# Side-chain replacements in a nanobody against a Weissella hydrolase

The nanobody covers a mixed surface on an alpha/beta hydrolase from Weissella: hydrophobic side chains from strands and neighbouring helices, bordered by loops and charged residues. All structures and binding outcomes here are computational estimates, and none has been measured.

Target, possibly a single domain: MAVSRLSFYSKTLKMNTSVNIVLPEHPTGSGKTLLLLHGLGEDENAWLNQTRLTDYASETDITIIMPRVDRSYYTSRDGESQYFEYISQELLQRCRAWFHLSDQRSQTFIAGTSMGGFGALKTD

Starting nanobody: EVQLVESGGGLVQTGDSLRLSCAASGSLPVVLYVAWFRQAPGKQRELVARVDFGDDTTYADFAKVRFTISRDTAKQTVYLQMSSLRPEDTAVYYCAVELVRGRYWGQGTQVTVSS

Folding the sequences together gives this model.
């Protein structure tokens, strides 16, 4: 697998921001995309220190997108809405173009540190 | 704290079916996959089947035809439907949850298949 660390200007956020992307070792063209959100007080690097994540990506066709979100995502409804638009629209569109990812929503999932259960939520 | 509890094991005859269940309690952030493993006496623990966060399944060769993994995310429960059981399937069956931060195991349930 490969890890990409990007810095770019977000029109939705009106600022520069960062994203880390884990690319699968053996892409098939029909793989899944997981948007993986860090928690409050963490940053976009929090998940990369977890060896299970990179091991999983080396074995399966999964792309993992780990954007930086600032405190307003967790602390206000306006921040939550702005970051949701950024993640679900702008970030996905850019990653799909940059890395030629599937644009099928049924193959795109989102999860974070406070999400429970045996699976991630599909994005709409 | 994550706790996994397997159930449904037992003694059956060759050709029988069993359904194993694994129920999870506690918060399970970011589950990569849920899986069944088995370990026969004197052998290494081996993957039987797994289902990932997007419902893609993977089966060991011995399980591809005879076993089906499924899950109910609302109940935090994963199942293994086993059919056409053979004596070679005799093992302790373990539920596993692979989180981004680590893997957790259940206590195991014994399946014994008599000839």
């Amino acid at each position: 697998m490969a890890v990409s660390r990007l810095s770019f200007y977000s029109k939705t956020l009106k600022m520069n921001t960062s994203v880390n992307i884990v690319l699968p070792e053996h892409p098939t063209g029909s793989g899944k995309t997981l948007l993986l959100l860090h928690g409050l007080g963490e940053d976009e690097n929090a998940w990369l220190n977890q060896t299970r994540l990179t091991d999983y990506a080396s074995e399966t066709d999964i792309t993992i997108i780990m954007p930086r979100v600032d405190r307003s995502y967790y602390t206000s409804r306006d921040g939550e809405s702005q970051y949701f638009e950024y993640i679900s629209q702008e970030l996905l569109q850019r990653c799909r173009a940059w890395f030629h990812l599937s644009d099928q929503r049924s193959q795109t999932f989102i999860a974070g540190t406070s999400m429970g259960g045996f699976g991630a939520l599909k994005t709409d | 704290e994550v706790q996994l509890v397997e159930s449904g094991g037992g003694l059956v005859q060759t050709g029988d079916s069993l359904r194993l269940s694994c129920a999870a309690s506690g918060s399970l952030p970011v589950v990569l996959y849920v899986a069944w493993f088995r370990q026969a006496p004197g052998k290494q623990r081996e993957l039987v089947a797994r289902v990932d966060f997007g419902d893609d399944t993977t089966y060991a060769d011995f399980a591809k035809v005879r076993f089906t993994i499924s899950r109910d995310t609302a109940k935090q429960t994963v199942y293994l439907q086993m059919s056409s059981l053979r004596p070679e399937d005799t093992a302790v069956y373990y539920c596993a949850v692979e989180l981004v931060r680590g893997r957790y195991w259940g206590q195991g349930t014994q399946v014994t298949v008599s000839s």

Nanobody numbering is sequential. Each step is compared with the reference, the best design so far.

## V30L+V100I+R101L

The binder's Val30 (CDR1) and Val100 (CDR3) flank target Trp47, while its Arg101 pairs with target Glu42. Under these replacements, predicted binding is worse. No reliable pose emerges; losing the salt bridge may matter, but the three effects cannot be separated.

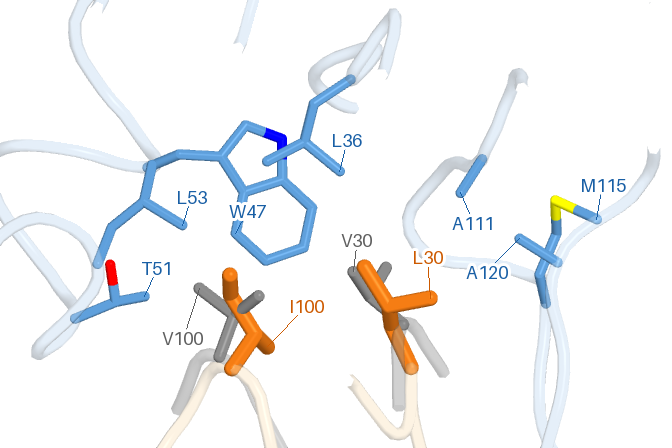
V30L and V100I near target Leu36, Trp47 and Leu53, with old side chains gray, new ones orange and target residues blue. These views use one predicted model apiece and draw its polar contacts as dashes; the text goes by what most predictions agree on, which may be fewer bonds.

## R50H

The binder's Arg50, in CDR2, only grazes target Tyr56 and Thr60. The variant is predicted to bind less well. Its placement is uncertain, and such faint original contacts hardly explain the loss.

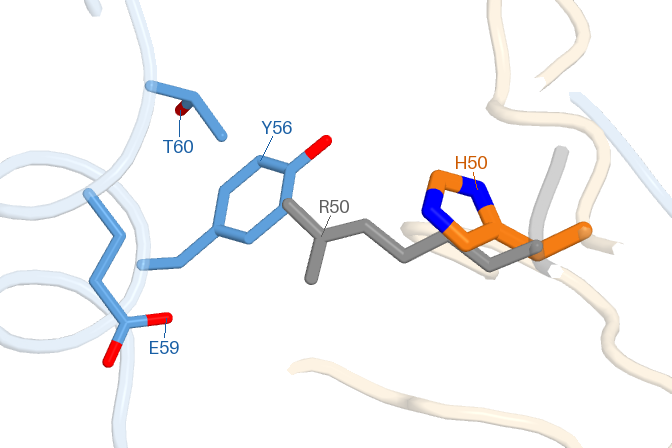
R50H beside target Tyr56, Glu59 and Thr60.

## V30W

The binder's Val30 rests against target Leu36, Trp47, Ala111 and Gly112. The result is a far tighter predicted binder, which becomes the reference. Trp30 lies against target Leu34, Leu36 and Ala111, and CDR1 gains backbone hydrogen bonds to target Met115 and Gly117. The large indole probably fills this hydrophobic patch better and settles the loop.

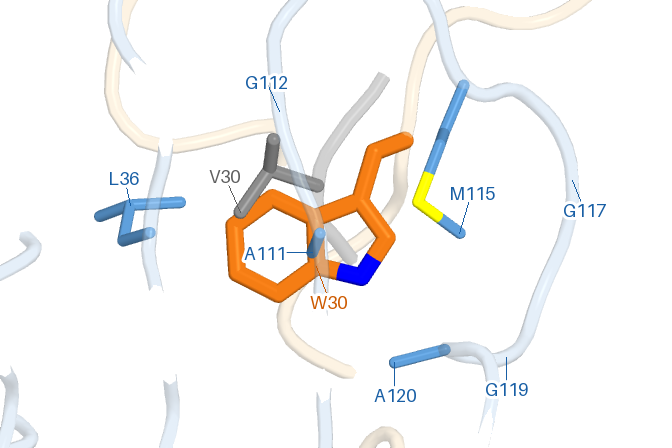
V30W among target Leu36, Ala111, Met115 and Gly117.

## P29A

The binder's Pro29, in CDR1, makes a backbone hydrogen bond with target Gly117. P29A is strongly unfavorable for predicted binding. Ala29 loses that bond and just brushes target Met115, and CDR3 sheds some contacts too. Proline's rigidity may hold the loop in register.

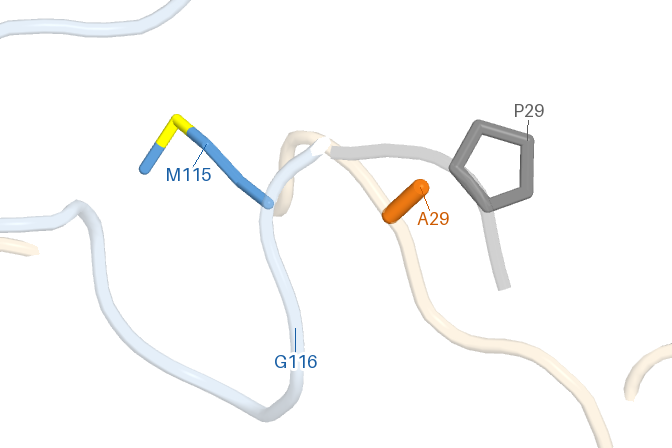
P29A beside target Met115 and Gly116.

## L28V+L32V+R50S

In CDR1, Leu28 touches target Gly117 and Phe118, and Leu32 meets target Tyr56; the binder's Arg50 now pairs with target Glu59. Together, the replacements push predicted binding sharply downward. No dependable pose remains. Shorter side chains and a lost charge could each contribute.

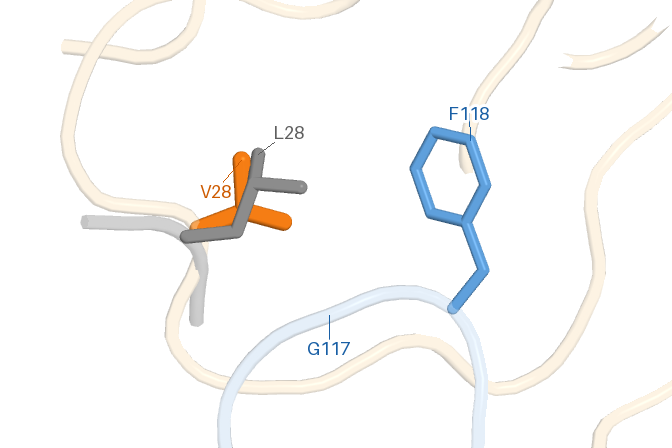
L28V near target Gly117 and Phe118.

## D52Y

The binder's Asp52, in CDR2, forms a salt bridge with target Lys32 and a hydrogen bond with target Tyr56. With tyrosine here, predicted binding is much worse. The complex cannot be placed with confidence, plausibly because a bulky neutral ring cannot stand in for a compact carboxylate.

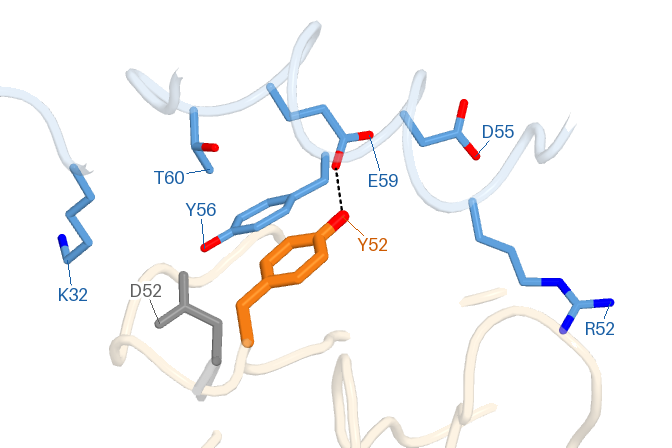
D52Y near target Lys32 and Tyr56.

## P29Y

The binder's Pro29 still bonds through its backbone to target Gly117. This variant is expected to bind far less well. It has no convincing pose. With both small and large substitutes losing, proline's backbone constraint looks more important than size.

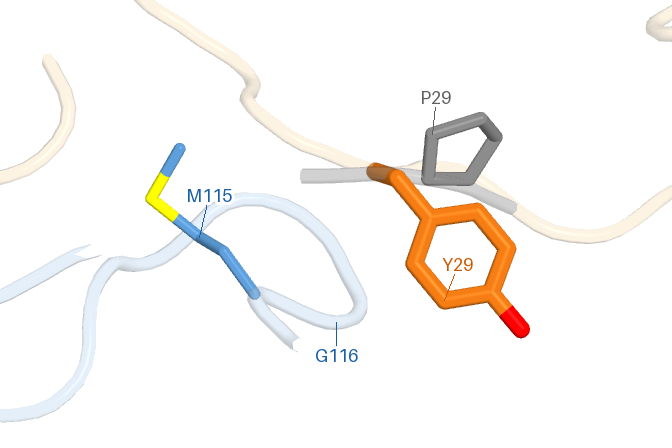
P29Y beside target Met115 and Gly116.

## L32H

The binder's Leu32 leans on target Tyr56. The result is a much looser predicted binder than the reference. Its pose is unresolved, but polar histidine is probably a poor substitute for leucine against this ring.

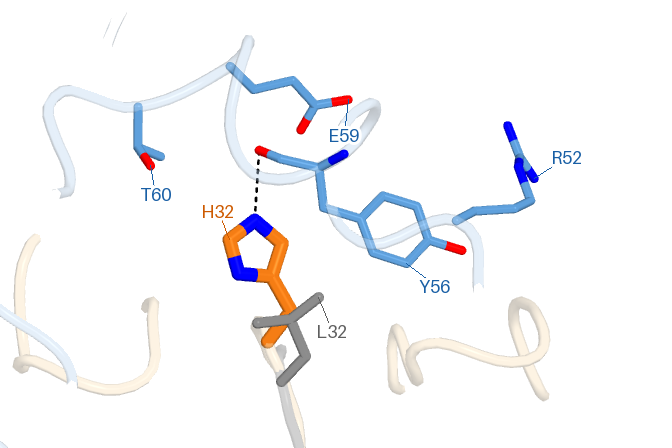
L32H near target Arg52 and Tyr56.

## G102Y

The binder's Gly102, in CDR3, makes only glancing contact with target Arg52. G102Y is favorable for predicted binding and joins Trp30 in the reference. Tyr102 makes equally faint contact, so the interface does not explain the gain; restricting a flexible loop is one possibility.

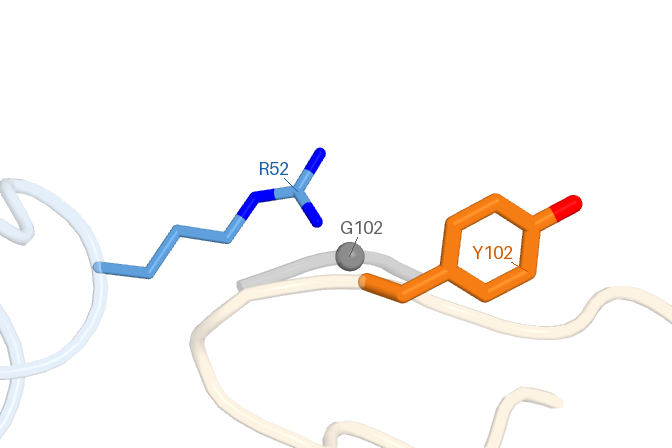
G102Y beside target Arg52.

## F53R+D56Y+R101K

The binder's Phe53, in CDR2, nestles among target residues including Leu34, Ile62 and Phe109. Its Asp56 and Arg101 pair with target Lys32 and Glu42, respectively. These replacements drive predicted binding steeply downward. No trustworthy pose results. Putting charge in a hydrophobic site and removing an acid are both plausible causes.

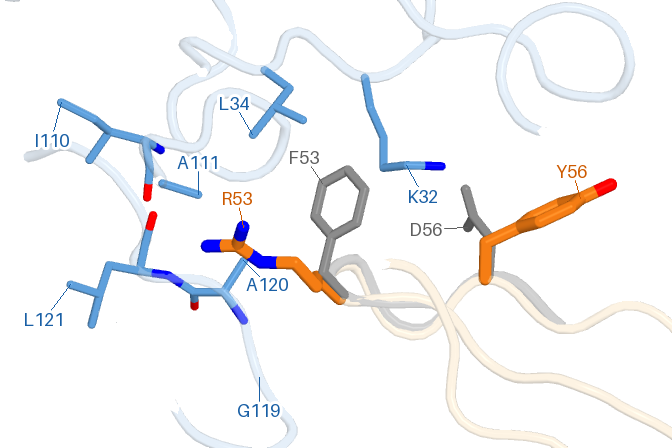
F53R and D56Y, laid onto the earlier design's pose, near target Lys32, Leu34 and Ala120.

## V100L

The binder's Val100 contacts target Trp47, Gln50 and Leu53. Under V100L, predicted binding is far worse. Leu100 keeps target Trp47 but trades the others for Leu36, suggesting that a longer side chain sits differently in a site shaped for valine.

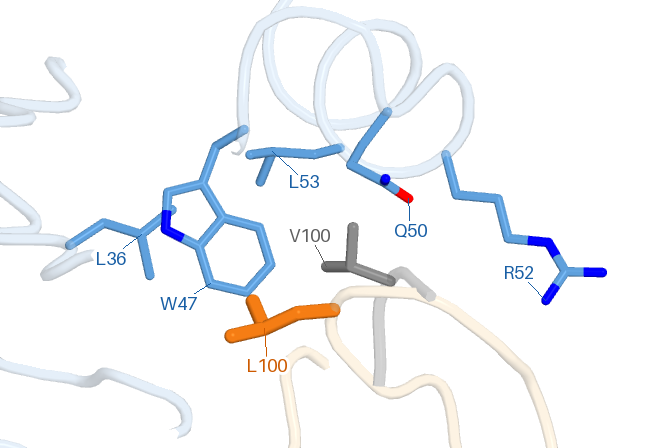
V100L among target Leu36, Trp47, Gln50 and Leu53.

## V31Y+V34M+T58K

The binder's Val31 and Val34, in CDR1, touch target Phe118, while its Thr58, in CDR2, has no persistent contact. The variant is predicted to bind better, and all three replacements enter the reference. Tyr31 and Met34 hold no lasting contact, whereas Lys58 forms a salt bridge with target Glu59. That pair is an attractive explanation, but it is not tested alone.

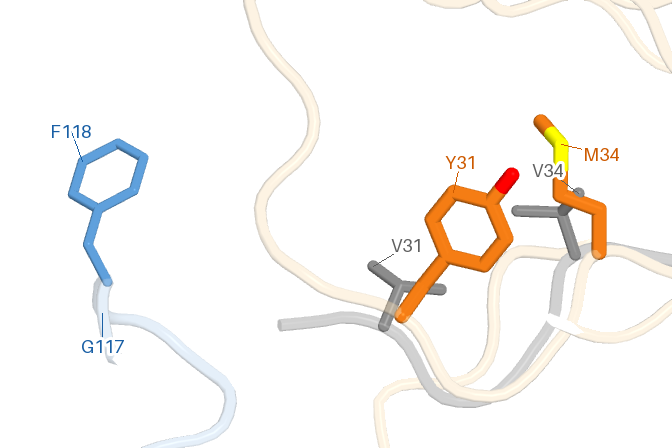
V31Y and V34M near target Gly117 and Phe118.

## L99W

The binder's Leu99, in CDR3, has no stable contact with the target. The result is a looser predicted binder. Trp99 finds no partner either, so the contacts leave the loss unexplained.

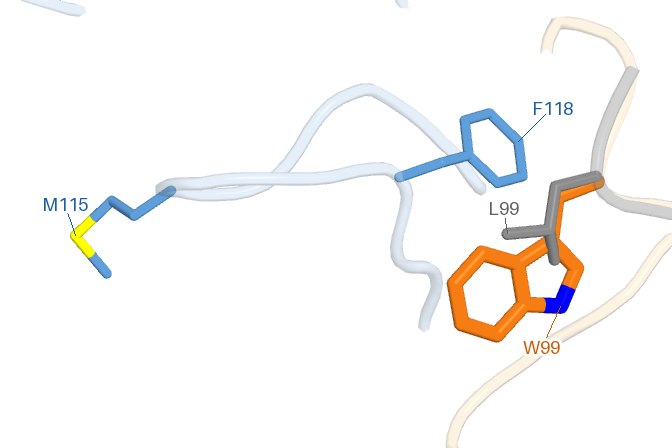
L99W with target Met115 and Phe118.

## D56E

The binder's Asp56 pairs with target Lys32. D56E is roughly neutral for predicted binding, and the reference keeps aspartate. Glu56 preserves the salt bridge, suggesting that charge matters more than length here.

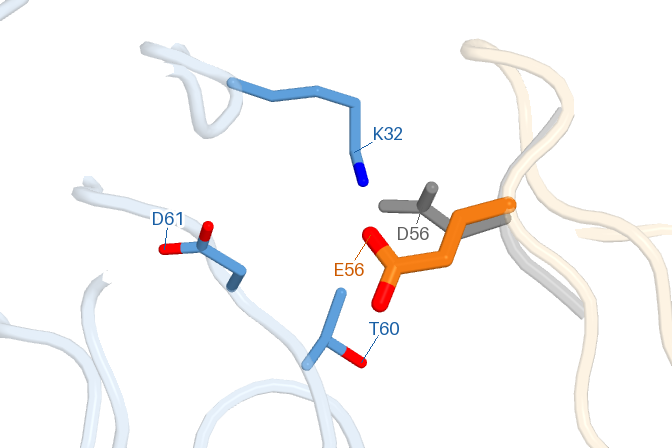
D56E near target Lys32, Thr60 and Asp61.

## F53Y+V100I+R101K

The binder's Phe53 sits against target Lys32, Leu34, Ile62 and Phe109, while its Val100 and Arg101 meet target Trp47, the arginine also pairing with Glu42. These conservative replacements send predicted binding far downward. The contacts largely survive, though the binder's Leu32 loses target Leu53 and its Ile100, like Leu100 earlier, reaches target Leu36. A buried hydroxyl or extra bulk could be responsible, but neither is isolated.

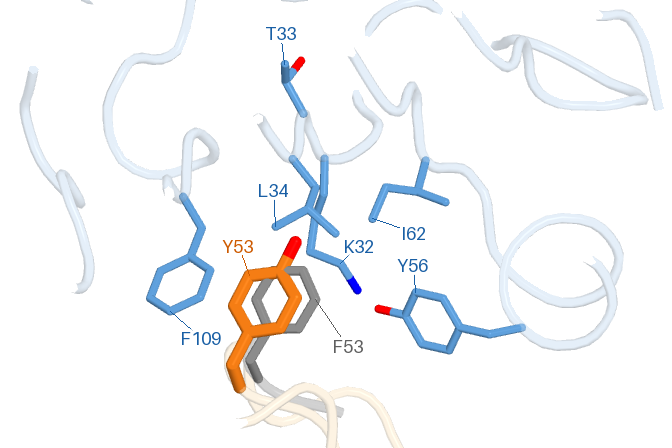
F53Y among target Lys32, Leu34, Ile62 and Phe109.

## W30D

The binder's Trp30 lies against target Leu34 and Ala111. With aspartate here, predicted binding is worse. Asp30 keeps target Ala111, touches Gly117 and Phe118, and hydrogen-bonds to the Gly112 backbone, but loses Leu34. The polar bond apparently cannot repay the lost hydrophobic cover.

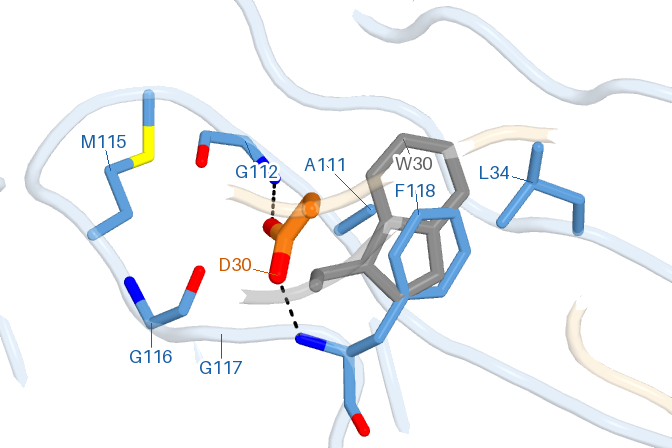
W30D among target Leu34, Ala111, Gly112 and Phe118.

## What this target wants

The best design carries V30W+V31Y+V34M+T58K+G102Y. It is predicted to bind far better than the start, with a confidently modelled interface.

Final nanobody: EVQLVESGGGLVQTGDSLRLSCAASGSLPWYLYMAWFRQAPGKQRELVARVDFGDDTKYADFAKVRFTISRDTAKQTVYLQMSSLRPEDTAVYYCAVELVRYRYWGQGTQVTVSS

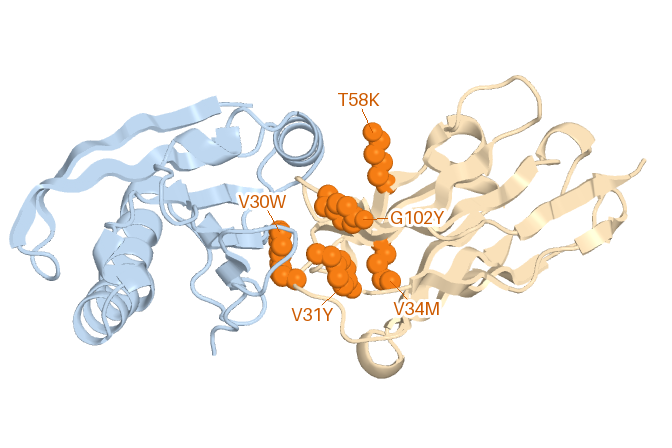
The final complex, with target pale blue, binder pale orange and side chains that differ from the start as orange spheres.

The predictions favor a hydrophobic centre. The binder's Trp30 covers target Leu34 and Ala111, and its Phe53 occupies the site by target Ile62 and Phe109. Its Leu32 and Tyr33 meet target Tyr56, and its compact Val100 fits against target Trp47 and Leu53. Binder Pro29 appears to support this arrangement, and Tyr102 helps for unclear reasons.

Around that centre, they favor complementary charges: binder acids at 52 and 56 for target Lys32, with either length tolerated at 56; binder Arg50 and Lys58 for target Glu59; binder Glu98 for target Arg52; and binder Arg101 for target Glu42. Several of these pairs are seen in the models but never tested alone.

They disfavor replacing the binder's Pro29, Arg50 or Asp52, putting polar side chains at its positions 30 or 32, and adding bulk at 99 or 100. Even a replacement as conservative as V100L can carry a large predicted cost.